Mutating a nanobody against the ribosome assembly protein YhbY

The target is ribosome assembly protein YhbY from Methanobacteriales, possibly a single domain of it: MNRALSAMTINIGKSGINENVIEEIKRQLKDKEILKLRFSKNISSQKESYISQIIEKSNSKLIDLRGNVAVIIKKKR

The starting nanobody, numbered sequentially along its chain, is: QVQLQESGGGLVQAGGSLRLSCAVSGIIVSRYVMYWYRQAPGKQRELVAIILISGTTVYADSAKGRFTISRDNTKNTVYLQMDNLKPEDTAVYYCNAFTPSADYWGQGTQVTVSS

Predicted complex (target, then binder):
């Protein structure tokens, strides 16, 4: 949807995900409700595993995945 | 008015297969992202599989390679095909729809895998 197109983007690279990345995602979701995650090409084969870990740890939902860009949204109240 | 009803759970031996169904009324499944979650006794509810509006699927590591989420738009139903089942898959399985207005859940269906 159009709001997802204007959402903030967090880039996920070779370092993968760690507590700092998860906390930043949580902070952005709390502030903005919806967030884009861009996975670098060199970790594309791992993106599904990273996505499942991110949405579990940040208590969010995946609503779109196109190429290496995922859109996640804050769970309702 | 939105209802999600899971079925197809039961007792099955390790290595066996089950197909779970989630019959949906009140919304059109192809217009929303649909999810399967599961919850084992004493554990937090965990993601199993996602089917996006586009039809793209995403799986948790524990499910990848063994489980397949699908939907049948003519029956307004979402499925979870579970193959090569293990005792660790024992849980209540929940169908879930995320919509702009609300987060809808089914009542769950019990899957028990014996060794």
């Amino acid at each position: 949807m159009n709001r997802a197109l204007s959402a903030m983007t967090i880039n996920i690279g070779k370092s993968g995900i760690n507590e700092n990345v998860i906390e930043e995602i949580k902070r952005q979701l709390k502030d903005k409700e919806i967030l884009k995650l861009r996975f670098s090409k060199n970790i594309s084969s791992q993106k599904e595993s990273y996505i499942s870990q991110i949405i579990e740890k940040s208590n969010s939902k995946l609503i779109d995945l196109r190429g290496n860009v995922a859109v996640i949204i804050k769970k309702k109240r | 008015q939105v209802q999600l009803q899971e079925s197809g759970g039961g007792l099955v031996q390790a290595g066996g297969s089950l197909r779970l169904s989630c019959a949906v009324s009140g919304i059109i499944v192809s217009r929303y992202v649909m999810y399967w979650y599961r919850q084992a006794p004493g554990k937090q509810r965990e993601l199993v599989a996602i089917i996006l509006i586009s039809g793209t699927t995403v799986y948790a590591d524990s499910a990848k390679g063994r489980f397949t989420i699908s939907r049948d738009n003519t029956k307004n139903t979402v499925y979870l095909q579970m193959d090569n089942l293990k005792p660790e898959d024992t849980a209540v399985y929940y169908c879930n729809a995320f919509t702009p207005s609300a987060d809808y859940w089914g009542q769950g269906t019990q899957v028990t895998v014996s060794s």

All structures and binding effects here come from computation rather than experiment.

The first design makes Y35E+L52V in the nanobody. Y35, in the CDR1 loop, rests against target K61 and hydrogen-bonds to the backbone of target L62, while L52, in CDR2, covers the target strand from L62 to L65. Predicted binding is much weaker, and no reliable complex emerges. Both replacements are smaller and may leave the strand poorly covered. The starting sequence remains the working design.

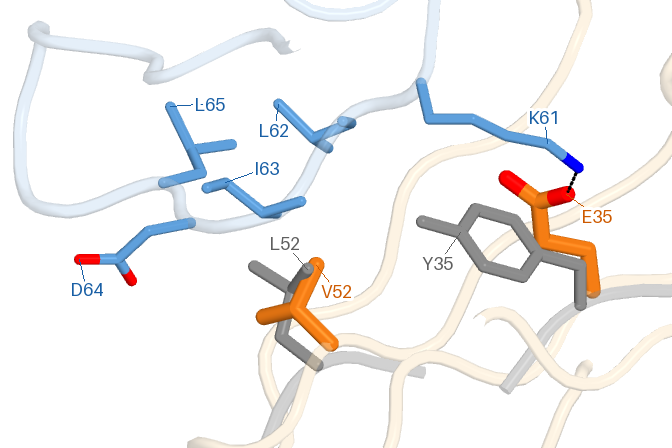
L52V and Y35E beside target K61 to L65, with old side chains gray, new ones orange and target residues blue. Dashes in these pictures mark polar contacts in a single prediction; the description keeps to bonds found in a majority of the models.

Next comes Y35F+N96D+F98Y. In CDR3, N96 hydrogen-bonds to target K61, and F98 lies against target K61, I63, I73 and K76. Computed binding goes down. D96 forms a salt bridge with K61, but Y98 loses contact with that lysine, and F35, lacking a hydroxyl, cannot bond to the L62 backbone. These losses may outweigh the new charge pair.

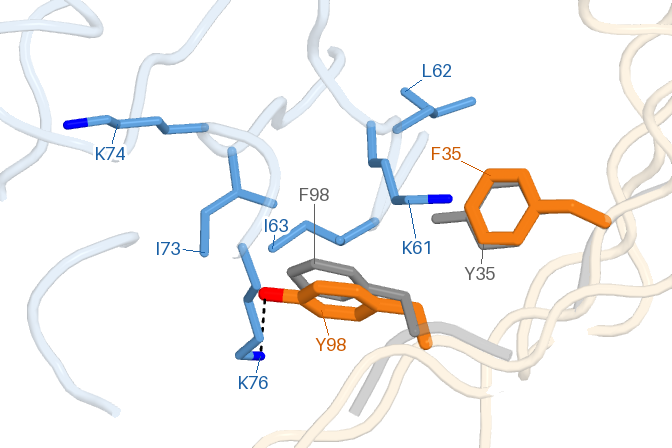
F98Y and Y35F with target K61, L62, I63, I73 and K76.

I28L+I53V changes a CDR1 and a CDR2 residue, neither in steady contact with the target. Predicted binding is essentially unchanged. The replacements make no lasting contact either, and the mutations are not kept.

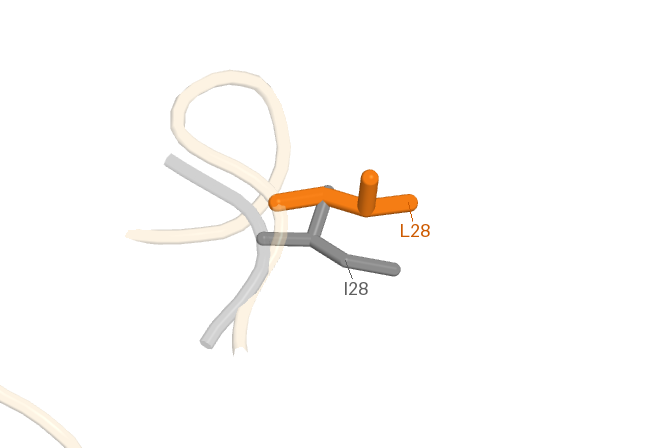
I28L, with no target residue near enough to draw.

In I50R+F98Y+T99V, the aromatic F98 changes along with CDR2's I50, which touches target L62, and CDR3's T99, whose backbone bonds to target K76. Computed binding drops sharply, leaving no trustworthy pose. A long, charged arginine probably suits the hydrophobic L62 poorly, though the other mutations could contribute.

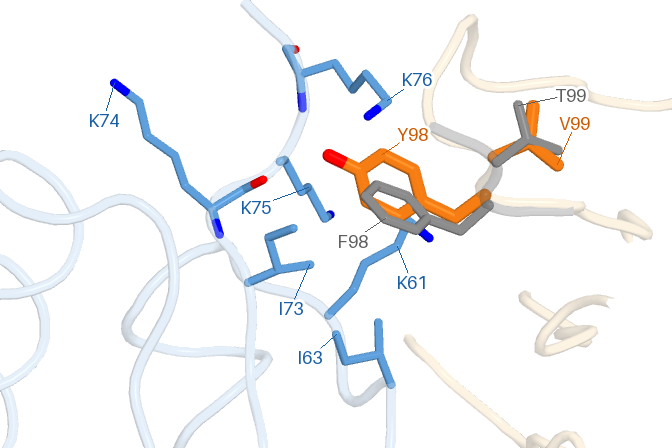
F98Y and T99V overlaid on the earlier pose, near target K61, I63, I73 and K76.

Y35W+L52Y enlarges the nanobody residues that meet target K61 to L65. Predicted binding is far weaker, with no dependable placement. Since shrinking this pair also fares badly, at least one of the positions seems to need a close fit.

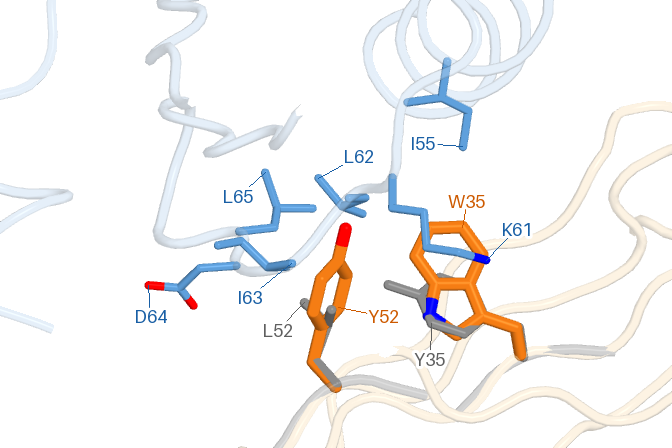
L52Y and Y35W overlaid on the earlier pose, along target K61 to L65.

V58T+F98L+D103E alters CDR2's V58, which contacts target E48 and L62, the F98 ring beside target I63 and I73, and CDR3's D103, which grazes target K61. Computed binding falls a long way, and the pose is uncertain. Threonine adds polarity near L62 and leucine lacks a flat aromatic face, so either could loosen the packing.

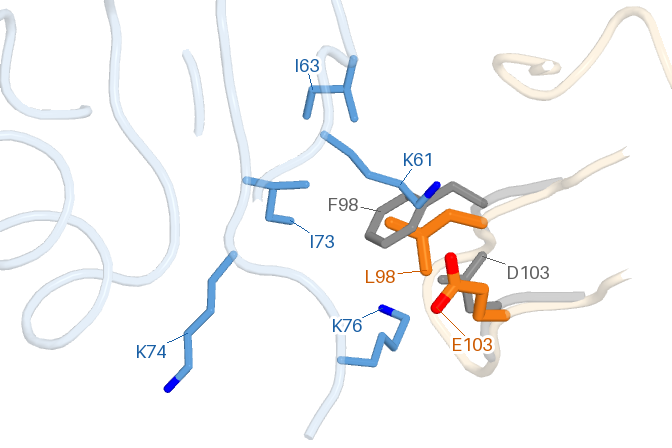
F98L and D103E overlaid on the earlier pose, with target K61, I63 and I73.

I50L+V58Q replaces two nanobody side chains that meet at target L62. The result is much weaker predicted binding and no convincing complex. Isoleucine and valine both branch next to the backbone, and that compact, nonpolar shape may be what fits here.

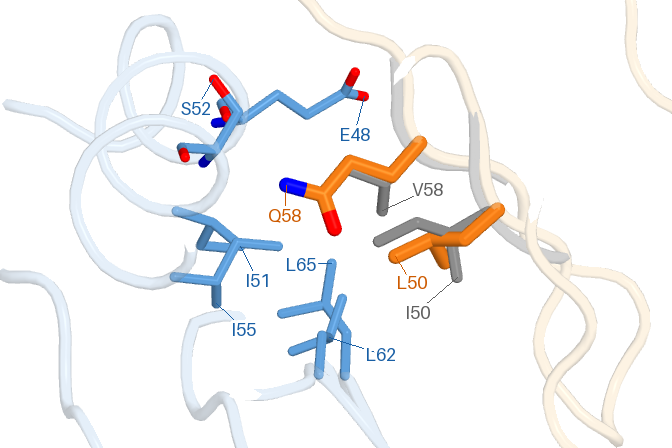
V58Q and I50L overlaid on the earlier pose, around target E48, I55 and L62.

P100S+S101R changes CDR3, where the P100 backbone bonds to target K76 and S101 only brushes it. Predicted binding is stronger, and this becomes the working design. S100 grazes target I73, R101 has no steady partner, and F98 leaves K76. Framework residue L47 gains contact with S52 and E56 on the target's helix. The mutated residues' contacts do not explain the gain, though the nanobody may be seated a little differently.

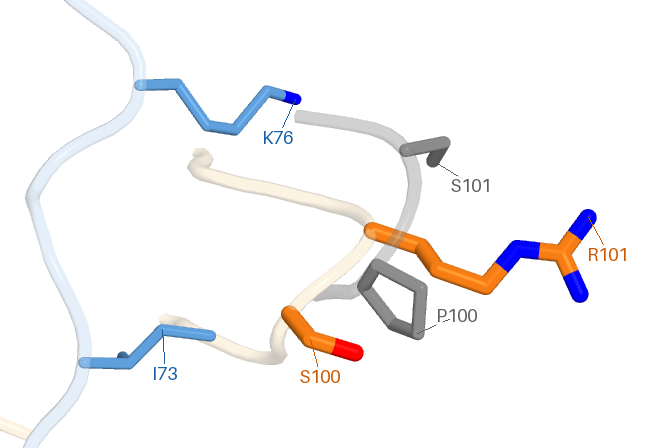
P100S and S101R near target I73 and K76.

Y59H+N96D alters CDR2's Y59, whose backbone bonds to target E48, and N96, the partner of target K61. Computed binding goes down. H59 keeps the backbone bond, nanobody D96 and D103 both form salt bridges with K61, and the K76 contacts of F98 and T99 return. However, L47 loses its packing on target S52 and E56, which may matter more than the added charge pairs.

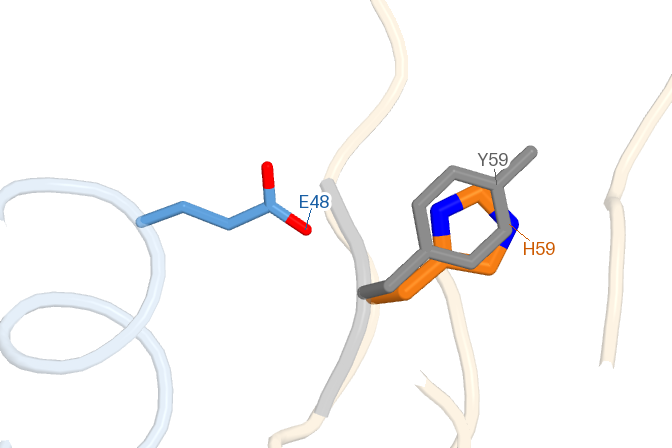
Y59H beside target E48.

I28L+T99R+S100P changes two nanobody residues currently without steady contacts and restores proline where S100 grazes target I73. Computed binding goes up, so all three mutations join the working design. P100 now packs against I73, while L28 and R99 have no lasting partners. Proline may stiffen the loop and add hydrophobic contact, but its share of the gain is not isolated.

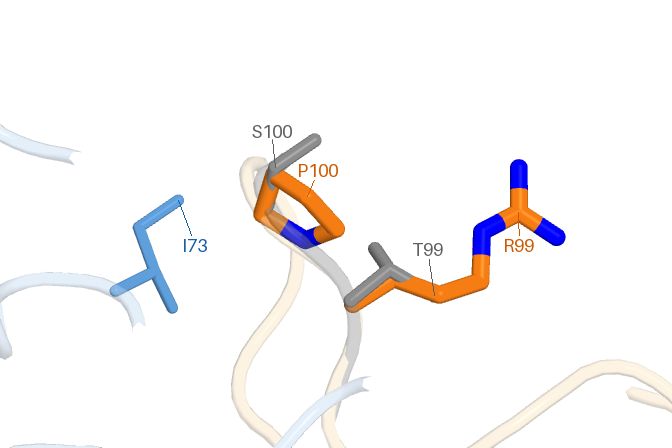
S100P and T99R with target I73.

I50M+Y59N+F98I involves I50 on target L62, Y59, now only skimming target E48 and S52, and F98 on target K61, I63 and I73. Predicted binding is much weaker. M50 also reaches target I55, but I98 loses I63, and V58 comes off L62. Framework Y37 loses its hydrogen bond to K61, and nanobody K64 its salt bridge with E48. Reshaping the hydrophobic center seems to disturb the polar contacts around it.

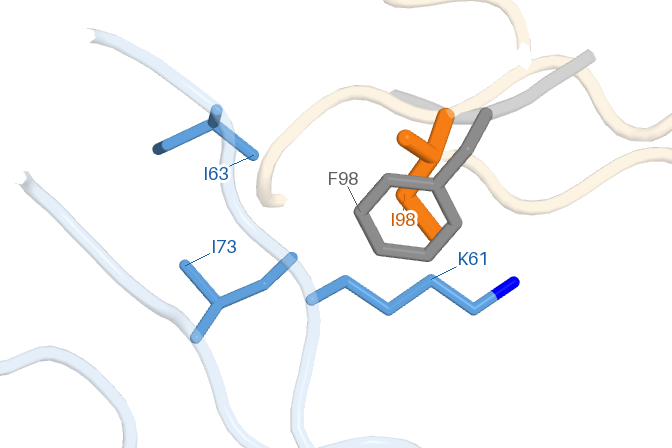
F98I with target K61, I63 and I73.

F98W+R99T enlarges the ring on target K61, I63 and I73 and reverts a neighbor with no steady contact. Computed binding drops steeply. W98 keeps those partners and T99 brushes target K76, but L47 loses target S52 and E56, including its backbone hydrogen bond. The bulkier ring might tip the nanobody away from the helix, although losing R99 could also matter.

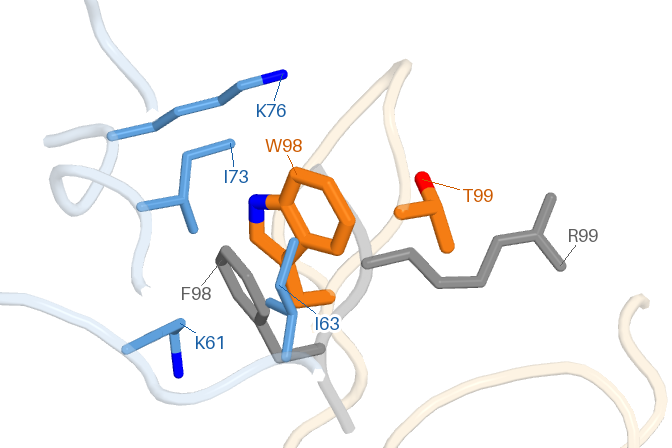
F98W and R99T with target K61, I63, I73 and K76.

L28D+F98W+A102S combines that ring change with mutations at two nanobody positions lacking steady contacts. Predicted binding is weaker. W98 again keeps the same partners and D28 and S102 find none, while P100 shifts from target I73 to I63. Tryptophan, common to both designs, plausibly crowds the loop.

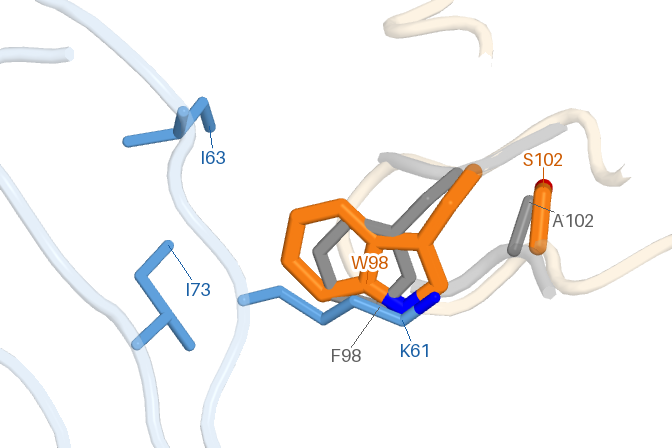
F98W and A102S near target K61, I63 and I73.

T57P+Y59F changes CDR2 residues that lightly touch target E48 and, for Y59, S52. Computed binding holds about level, and the working design stays as it is. The contacts remain just as faint, suggesting that the Y59 hydroxyl is dispensable.

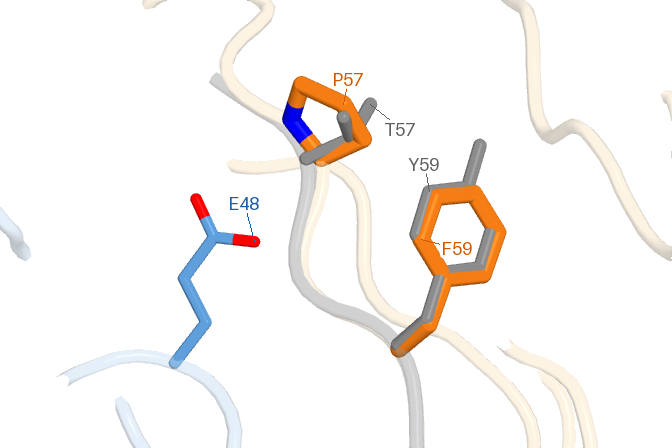
Y59F and T57P beside target E48.

I50M+T56D+F98Y alters I50 on target L62, CDR2's T56 at the edge of target L65, and F98 on K61, I63 and I73. Predicted binding weakens greatly, with no reliable pose. Each mutation adds flexibility, charge or polarity near a hydrophobic surface, so any of them could be responsible.

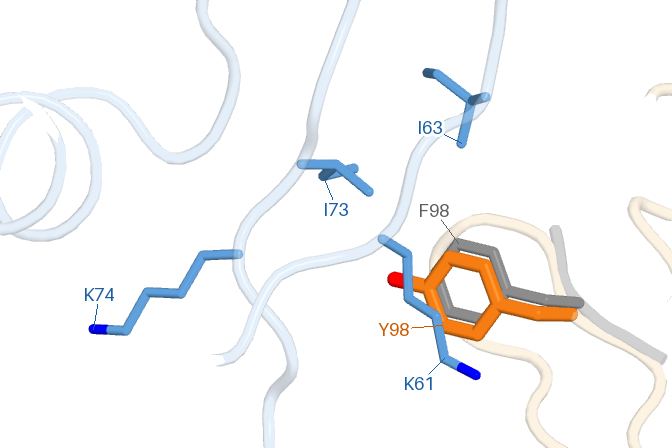
F98Y with target K61, I63 and I73.

Y35F+Y59D removes the hydroxyl that bonds to the target L62 backbone and the ring that skims target E48 and S52. Computed binding goes far down. F35 still rests on K61 but, as before, loses the hydrogen bond, and D59 grazes only E48. The missing bond is a likely cost, and repulsion between D59 and E48 may add to it.

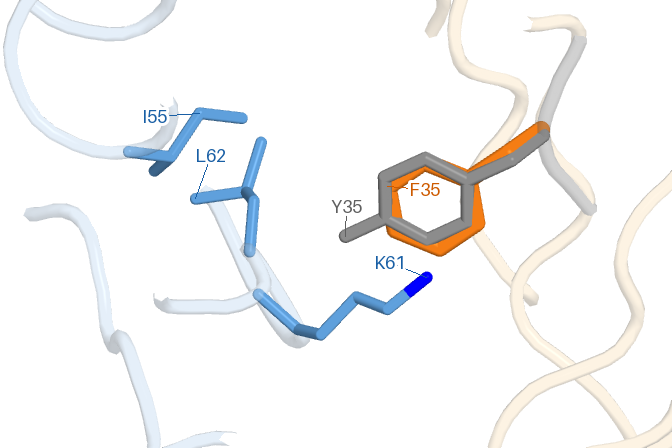
Y35F with target I55, K61 and L62.

T57N+V58G+F98V changes T57 near target E48, V58 on E48 and L62, and F98 on K61, I63 and I73. Predicted binding is far weaker, and no pose can be trusted. Glycine and valine probably leave gaps over both hydrophobic patches.

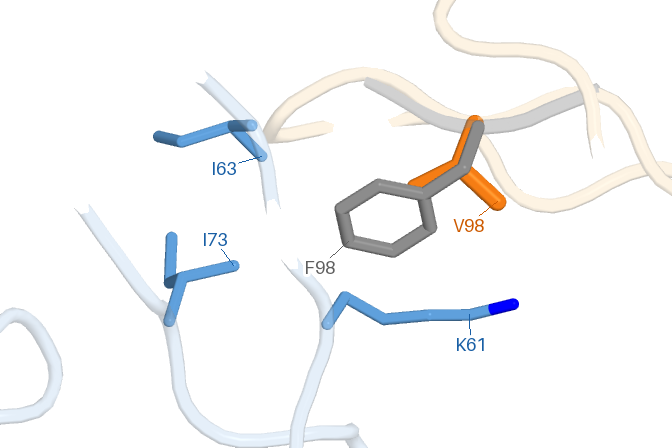
F98V overlaid on the earlier pose, with target K61, I63 and I73.

L52Y+Y59R replaces the leucine spanning target L62 to L65 and the tyrosine skimming E48 and S52. Computed binding falls heavily. Y52 hydrogen-bonds to target D64, and R59 makes a backbone bond and a salt bridge with E48. Yet positions 52 and 58 both lose target L62, and L47 loses target I55. New polar bonds apparently cannot replace that packing.

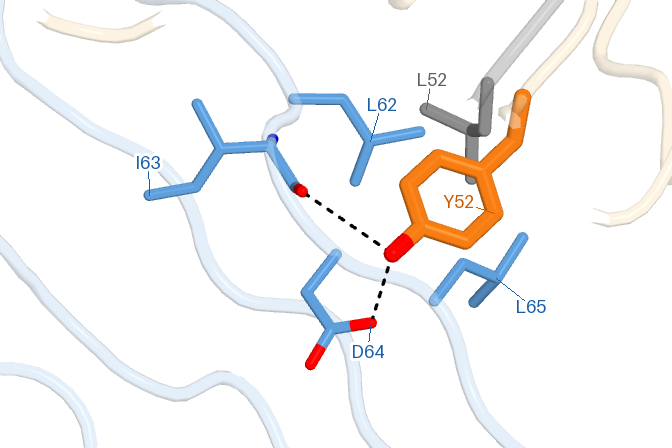
L52Y along target L62 to L65.

T57G+V58S+Y59N shrinks a CDR2 stretch beside target E48, in which V58 also contacts target L62. Predicted binding is much weaker. N59 gains a backbone bond to target S52, but S58 does not reach L62, L52 loses target I63, and nanobody K64 loses its salt bridge with E48. As with the other replacements of V58, poorer packing around L62 is a plausible cause.

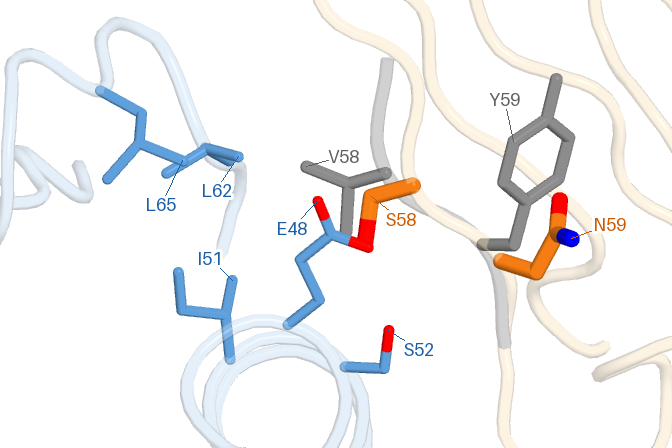
V58S and Y59N with target E48, S52 and L62.

The best design overall is the working design, which differs from the start by I28L+T99R+S101R. Its predicted binding is much stronger and its modelled interface is confident, although none of these three residues steadily touches the target. Its sequence is: QVQLQESGGGLVQAGGSLRLSCAVSGILVSRYVMYWYRQAPGKQRELVAIILISGTTVYADSAKGRFTISRDNTKNTVYLQMDNLKPEDTAVYYCNAFRPRADYWGQGTQVTVSS

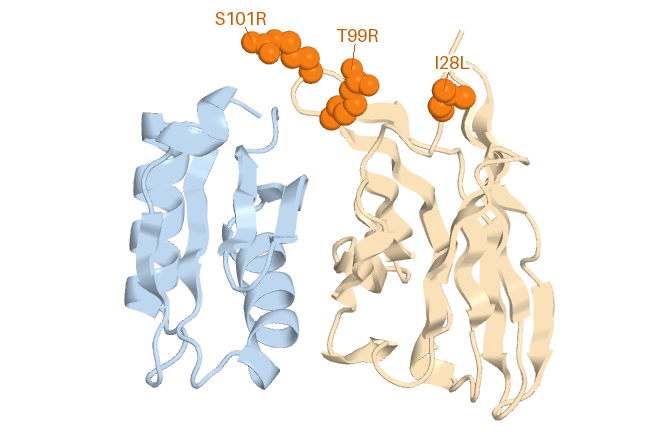
The whole final complex, target pale blue and nanobody pale orange, with side chains that differ from the start as orange spheres.

The predictions favor a close hydrophobic fit along the target's strands: nanobody I50, L52 and V58 around target L62, V33 and F98 on I63, and F98 and P100 on I73. They favor tyrosine at nanobody position 35, bonding to the L62 backbone, with neutral Y37 and N96 meeting target K61. On the target's helix, they favor nanobody L47 against S52, I55 and E56, nanobody D61 bonding to S49, and nanobody K64 paired with E48. Position 59 seems to prefer tyrosine or phenylalanine, and the best design has arginines at 99 and 101, for reasons the contacts leave open.

The predictions disfavor resizing or adding polarity at nanobody positions 50, 52, 58 and 98, removing the Y35 hydroxyl, and gaining salt bridges at the expense of packing. Because every design combines mutations, these preferences are inferred from recurring patterns.